A tryptophan sits on a strand of our target, with a phenylalanine two places along and a serine-rich loop nearby. The target is a DUF3221 domain-containing protein from Brevibacillus, and our design is a 68-residue minibinder. Nothing here is measured: structures and binding effects alike are computational predictions.

Here is the target: MSTLKKTLILIIAALLITGCTTNHKDVEKQALTGYVTEKDFQKKGLLVIENDETKTSDENFYAAEWYFPKEEAVFLDSKGNNISYDEIEVGHTVSTWSTTPSAQSYPSGAELSKLVINEESKNPINQMDEKSAIQHAINYLKSKHDDGIIIKSASGQKDYWQIKATDYDHKKETNLQIHAQTGEVKEF

And here is the starting binder: SEFDDLSEEEREELIDEIYEEIEEIAKKYGGEIIELRGEPRIRFKRPPYGAFYYIRSLFEALKYLRRR

This is the structural model for those sequences.
Amino acid sequence: MSTLKKTLILIIAALLITGCTTNHKDVEKQALTGYVTEKDFQKKGLLVIENDETKTSDENFYAAEWYFPKEEAVFLDSKGNNISYDEIEVGHTVSTWSTTPSAQSYPSGAELSKLVINEESKNPINQMDEKSAIQHAINYLKSKHDDGIIIKSASGQKDYWQIKATDYDHKKETNLQIHAQTGEVKEF
Amino acid sequence: SEFDDLSEEEREELIDEIYEEIEEIAKKYGGEIIELRGEPRIRFKRPPYGAFYYIRSLFEALKYLRRR
């Protein structure tokens, strides 16, 4: 692409983005609720992907978005206490708020203004929490492929967690059992 | 700033250039162009961190140029 055409495209896009928002910095909107599936410590990034309980579409579609915190971003636990980025872990269920439109990609990307860790699901009959079960599942699946990891559901049983997962193209549907005492992962 | 005066041929050429740039970004970040719910998007294997704004700009320009 010639330098002149690239400049023209950027000018068009800048005019459209500026013209479509009256006060981009002040508009905070709730974005996604889902599992944190990846972190990027260099950029303080958080990948959040919807699951069966939190997705807003009836279709087989799970919104996925990378979040990068604004300087003033607020992180809260389930009780409303301030927490740090480091206290957010893979496997947490979170709700996010952003101040920018999402990029047209999958995963998409946006600036994060607020994140709240949602109350974790109870599992009264085994000792492994949902977050830890999801961590075990993600570590296992990363050893198998790099086509993206969507955790569709996590269900606690007496001795194991049952986790359903897929890749971004929905070609590698996987059912996992995570042993609650050992963390051993089995596919089914 | 009067891009409305483009000829049909000029507009189609810009649309083609934008698609070429989108393909280059997809390749750069180990991804591909896919269709999600009727819309083209770039699927990534690696996070395109600082490129998210540029990606949004390209797709908004594409949308503008194709609205007619």

In the starting model, the binder's second strand pairs with the target loop from Gln104 to Tyr106, and the following binder loop reaches that tryptophan, Trp66. Each mutant is compared with the parent sequence, meaning the best design so far.

We begin with leucine in place of Phe3, in the binder's opening loop. Predicted affinity is essentially unchanged. The phenylalanine rests against target Ile12 and Leu15, while leucine finds no steady partner, so those contacts seem dispensable in this pose. We keep Phe3.

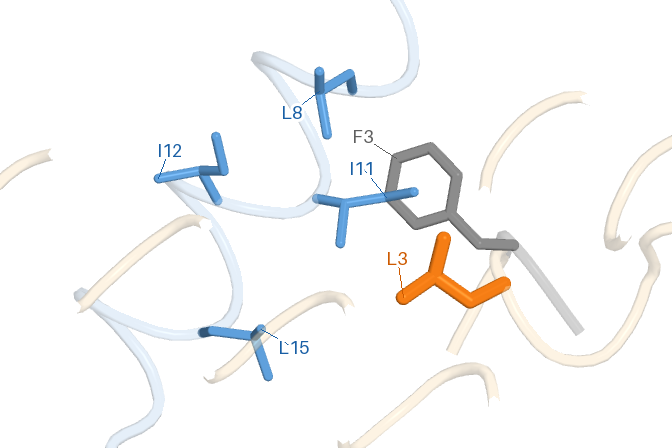
Leucine (orange) in place of binder Phe3 (gray), with target Leu8, Ile11, Ile12 and Leu15 in blue. Dashes in these pictures mark polar contacts in a single prediction; only those that persist from model to model count as bonds in the text.

Next comes methionine in place of Arg46, in the loop after the second strand. The modelled interaction gets much stronger. Arginine has no stable contact, whereas methionine lies against target Asp40, Trp66 and Phe68; its flexible, nonpolar chain probably suits the aromatic rings. The pose also shifts: binder Lys45 gains a backbone hydrogen bond to target Trp66 and a salt bridge to Asp146, and binder Tyr49 hydrogen-bonds to target Glu111. This mutant becomes the parent sequence.

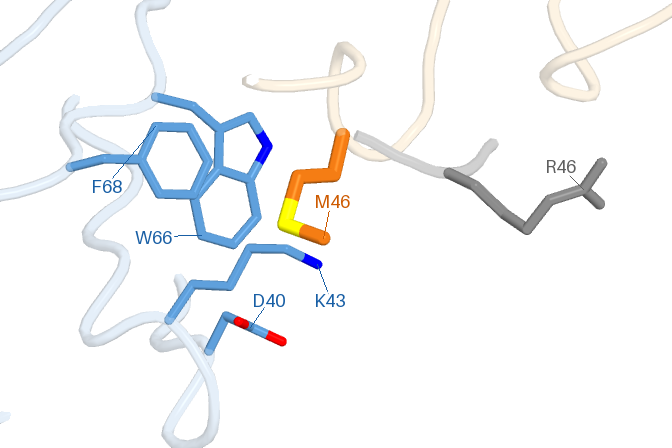
Methionine in place of Arg46, with the old binder laid onto the new pose, beside target Asp40, Lys43, Trp66 and Phe68.

On this background, we revisit leucine in place of Phe3. Predicted affinity decreases sharply. Phe3 now touches target Ile11 and Ala14, and with leucine the complex cannot be modelled confidently. The contacts don't explain the contrast, but a replacement tolerated in one background can evidently be costly in another.

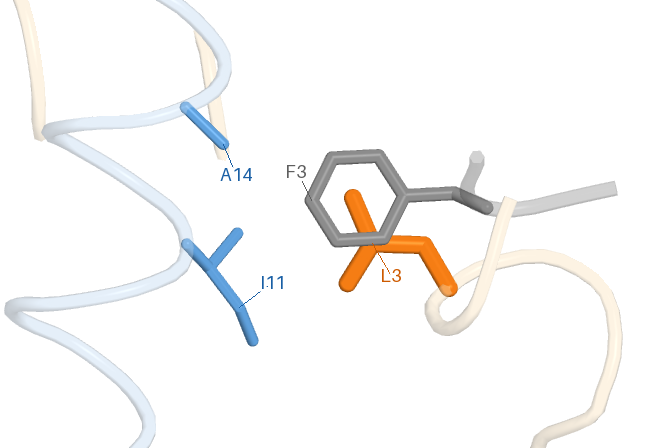
Leucine in place of Phe3, near target Ile11 and Ala14.

Now take phenylalanine in place of Leu36, on the first strand. The modelled interaction gets far weaker. Leucine fits against target Phe61 and Tyr106, and the mutant has no reliable pose. Perhaps the larger, rigid ring lacks room there.

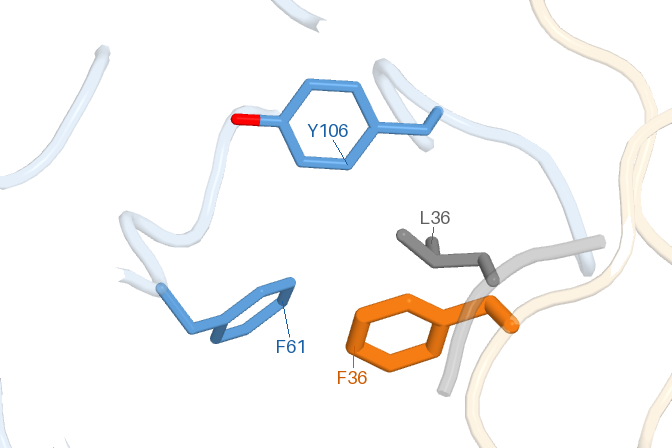
Phenylalanine in place of Leu36, beside target Phe61 and Tyr106.

With glutamine in place of Phe44, just past the second strand, predicted affinity decreases greatly. The backbone hydrogen bond to target Tyr106 survives, but packing against Ser105 goes, as does the hydrogen bond from binder Glu60 to target Gln104. The ring apparently gives support that a polar amide cannot.

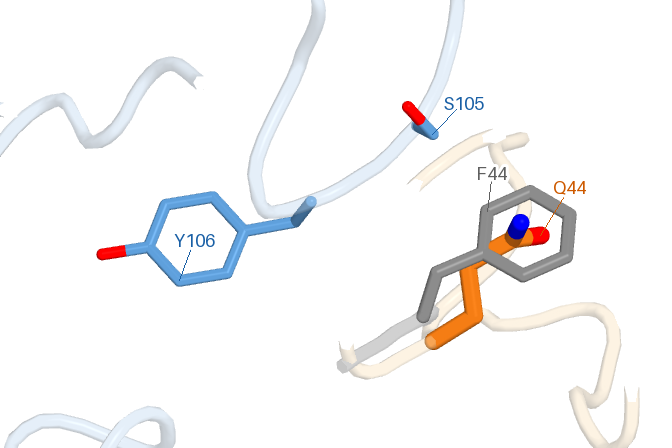
Glutamine in place of Phe44, beside target Ser105 and Tyr106.

Moving to the second helix, we have leucine in place of Phe52. Predicted affinity increases. Both side chains touch target Phe68, Ala103, Gly109 and Ala110, so the differences lie elsewhere. Binder Glu13, Tyr53 and Ile55 gain contacts with target Leu4, Leu16 and Ala103, respectively, while contacts with target Thr100 and Ser102 disappear. A smaller hydrophobic residue may let the helix settle better. The parent sequence now carries Met46 and Leu52.

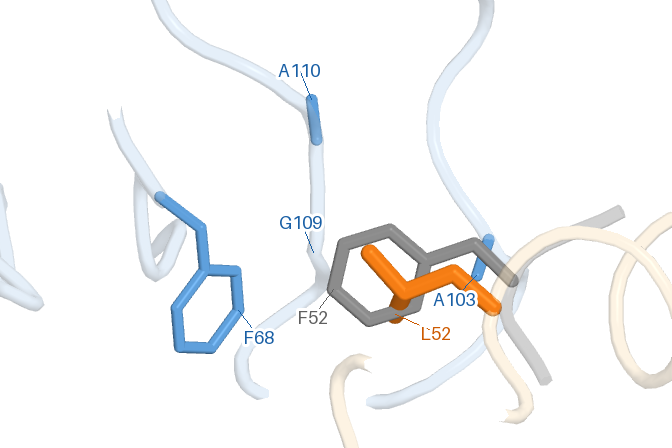
Leucine in place of Phe52, among target Phe68, Ala103, Gly109 and Ala110.

Glutamate in place of Asp16, in the first helix, leaves the modelled interaction about as strong as before. Neither residue holds a contact with the target, and the charge is conserved. Asp16 stays.

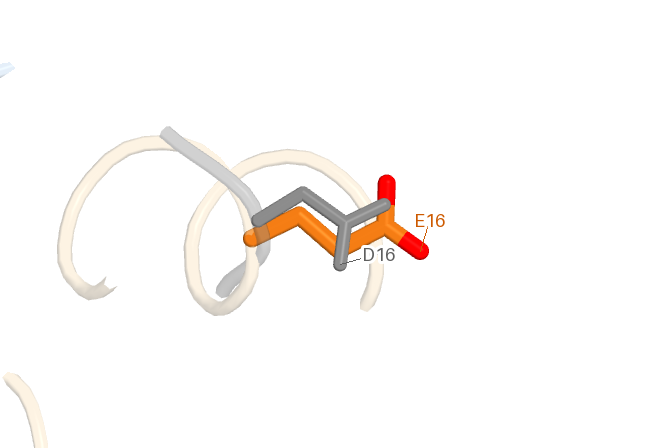
Glutamate in place of Asp16, with no target residue close enough to draw.

What about methionine in place of Arg37, in the loop between the strands? Predicted affinity decreases steeply. Arginine forms a salt bridge with target Glu59 and leans on Phe61; with methionine, the binder's placement becomes uncertain. Methionine could offer packing but has no charge, which suggests that the salt bridge matters.

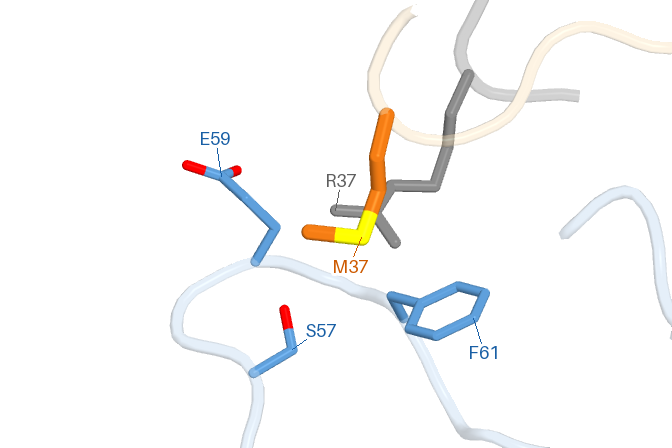
Methionine in place of Arg37, near target Ser57, Glu59 and Phe61.

On the second strand, we try leucine in place of Ile42. Predicted affinity holds about level. Leucine keeps the backbone hydrogen bond to target Tyr106, adds one to Gln104 and touches Ser105. Elsewhere, contacts with target Leu4, Thr7 and Ile11 are lost, possibly cancelling the gain. We retain Ile42.

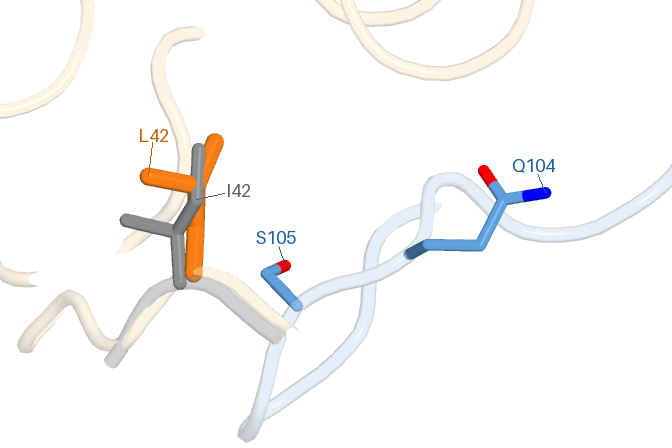
Leucine in place of Ile42, alongside target Gln104 and Ser105.

Asparagine in place of Pro47, in the loop beside Met46, makes the modelled interaction much weaker. Proline sits against target Trp66, and the mutant yields no dependable pose. Proline's ring both complements aromatic faces and restrains the backbone, so asparagine may sacrifice packing and loop shape together.

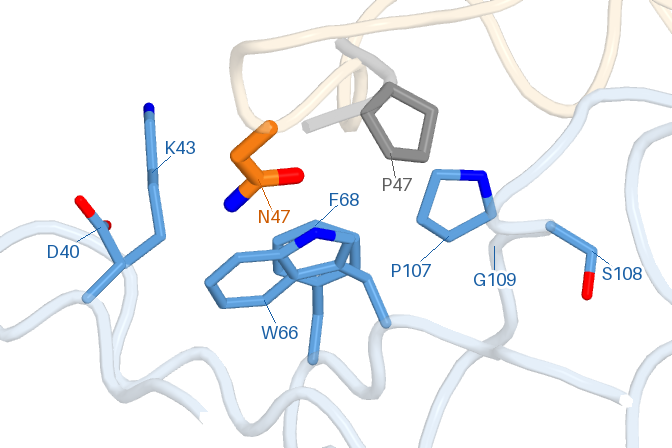
Asparagine in place of Pro47, laid onto the earlier pose, with target residues including Trp66, Phe68 and Pro107.

Back in the first helix, consider lysine in place of Glu10. We see a large decrease in predicted affinity. Glutamate only grazes target Leu4, and lysine has no lasting contact. The pose shifts, however, and the helix trades contacts with target Leu4, Thr7 and Leu8 for Met1, Lys5 and Ile9. Repulsion from the target's amino-terminal lysines is one possibility, though the contacts don't establish it.

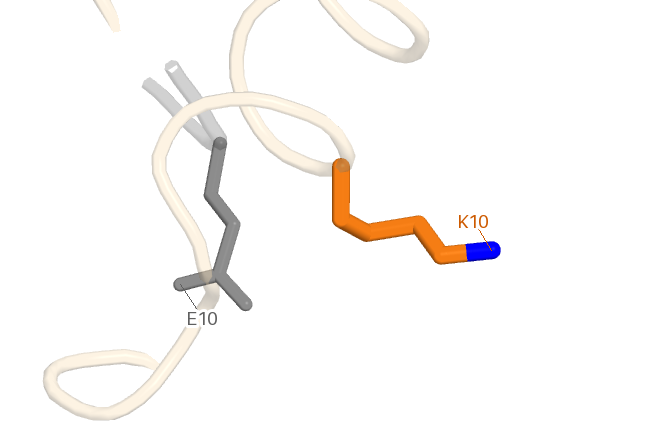
Lysine in place of Glu10, with no target residue near enough to show.

With arginine in place of Leu52, in the second helix, the modelled interaction gets far weaker. Arginine makes a salt bridge with target Glu111 but gives up the packing against Phe68, Ala103, Gly109 and Ala110. Binder Tyr53 and Ile55 lose contacts too. The charge pair seems a poor exchange for filling a nonpolar patch.

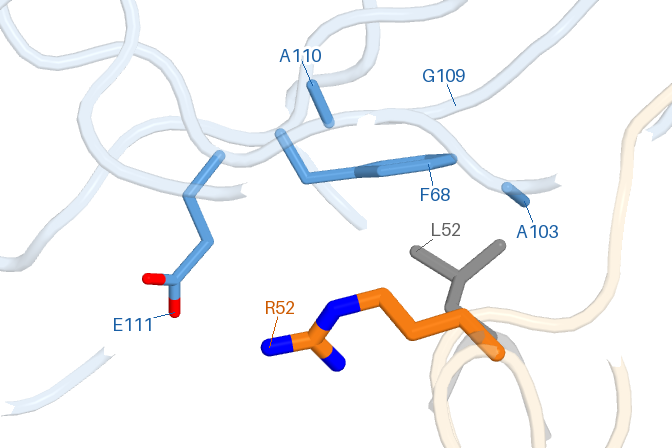
Arginine in place of Leu52, with target Phe68, Ala103, Gly109, Ala110 and Glu111.

Further along that helix comes leucine in place of Phe59. Predicted affinity decreases markedly. The phenylalanine lies against target Gln104, and no trustworthy pose emerges without it. A broad, flat ring may cover that glutamine in a way leucine cannot.

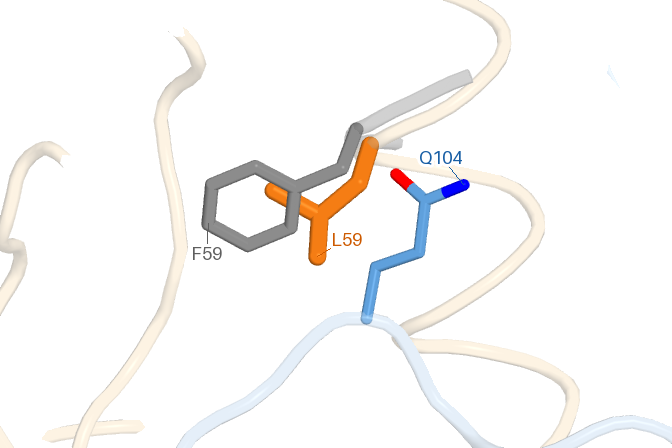
Leucine in place of Phe59, beside target Gln104.

Isoleucine in place of Glu13, in the first helix, makes little difference to predicted affinity. The contact with target Leu4 disappears, along with that between binder Tyr53 and target Leu16, so neither looks essential. The parent sequence stands.

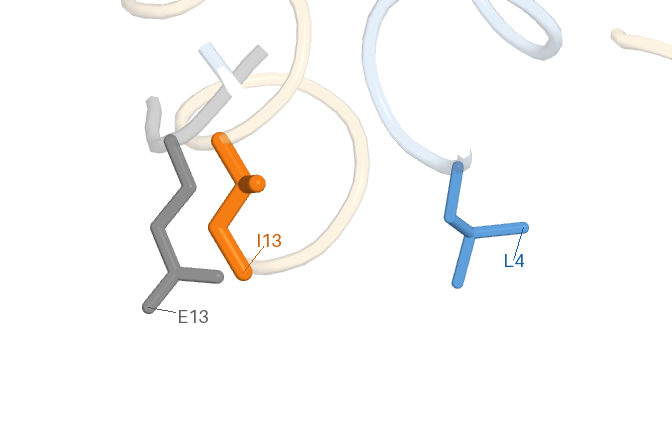
Isoleucine in place of Glu13, near target Leu4.

We return to the loop after the second strand, with lysine in place of Met46. The modelled interaction becomes much weaker. Lysine fails to hold target Asp40, Trp66 or Phe68, and the pose shifts, bringing binder Phe3 onto target Leu8, Ile12 and Leu15 as first-helix contacts are lost. Arginine also fails to engage here, so a long chain apparently helps little when its tip is positively charged.

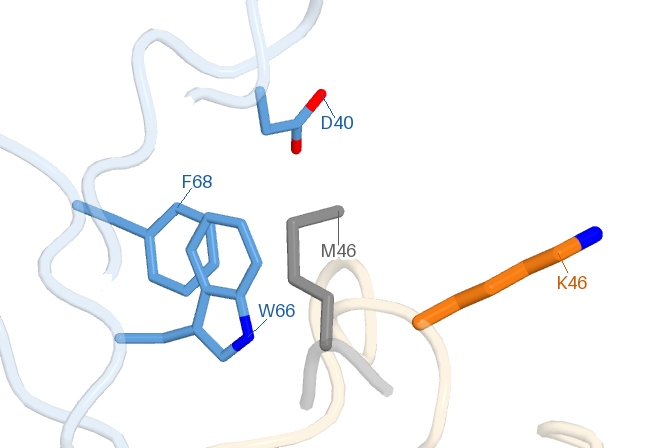
Lysine in place of Met46, near target Asp40, Trp66 and Phe68.

For leucine in place of Glu13, in the first helix, predicted affinity stays much the same. Leucine touches target Leu4 just as glutamate does. Taken with isoleucine, this suggests a tolerant position where hydrophobicity adds little. Glu13 remains.

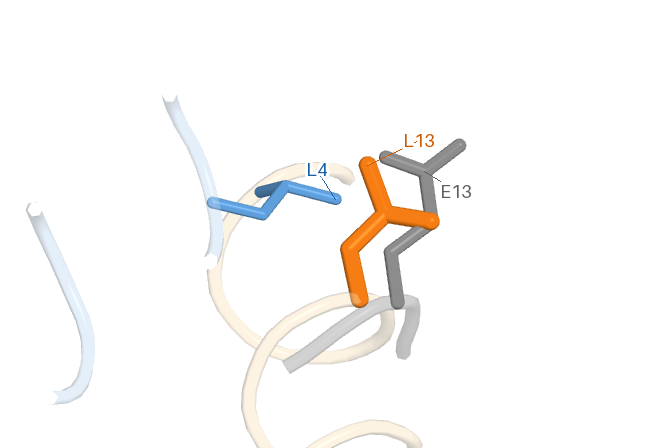
Leucine in place of Glu13, beside target Leu4.

Now put glutamine in place of Leu52, in the second helix. Predicted affinity decreases substantially. Of leucine's target partners, only Gly109 remains; binder Ile55 also leaves target Ala103, and binder Glu60 loses its hydrogen bond to target Gln104. Glutamine is close to leucine in size, so polarity is the likely problem.

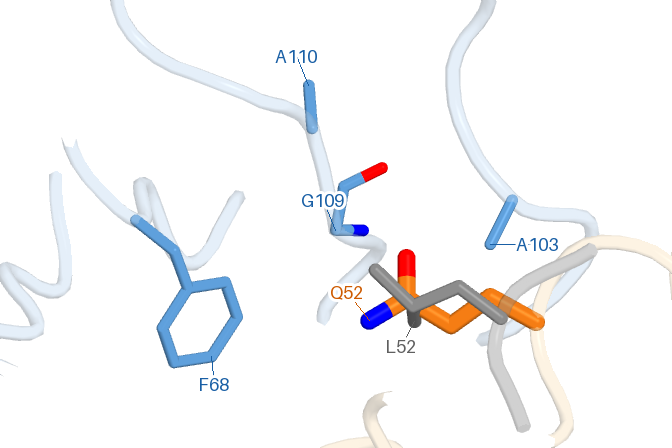
Glutamine in place of Leu52, among target Phe68, Ala103, Gly109 and Ala110.

The best design, then, carries methionine in place of Arg46 and leucine in place of Phe52. Its predicted affinity is far higher than at the start, and its interface is modelled with confidence.

Here is its sequence: SEFDDLSEEEREELIDEIYEEIEEIAKKYGGEIIELRGEPRIRFKMPPYGALYYIRSLFEALKYLRRR

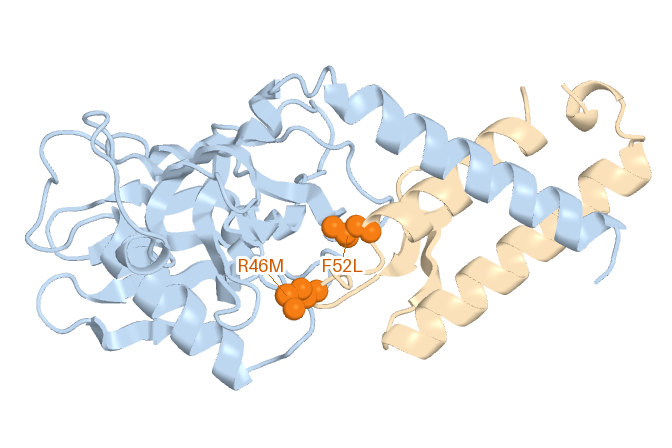
The whole final complex, with the target pale blue, the binder pale orange, and binder Met46 and Leu52 as orange spheres.

So what does this target want? The predictions favor nonpolar side chains around its Trp66 and Phe68: methionine at binder position 46, proline at 47 and leucine at 52, where phenylalanine does less well. Along the target loop from Gln104 to Tyr106, they favor backbone pairing through binder positions 42 and 44, with isoleucine or leucine at 42 and phenylalanine at 44 and at nearby 59. Beside target Phe61 and Glu59, they favor the binder's Leu36 and the positive charge of its Arg37.

In the binder, the predictions argue against positive charge at 10 or 46, polar or charged residues at 52, amides at 44 or 47, a bulky ring at 36, and leucine at 59 or, once Met46 is present, at 3. Positions 13 and 16 accept the replacements tried, with little change in predicted affinity.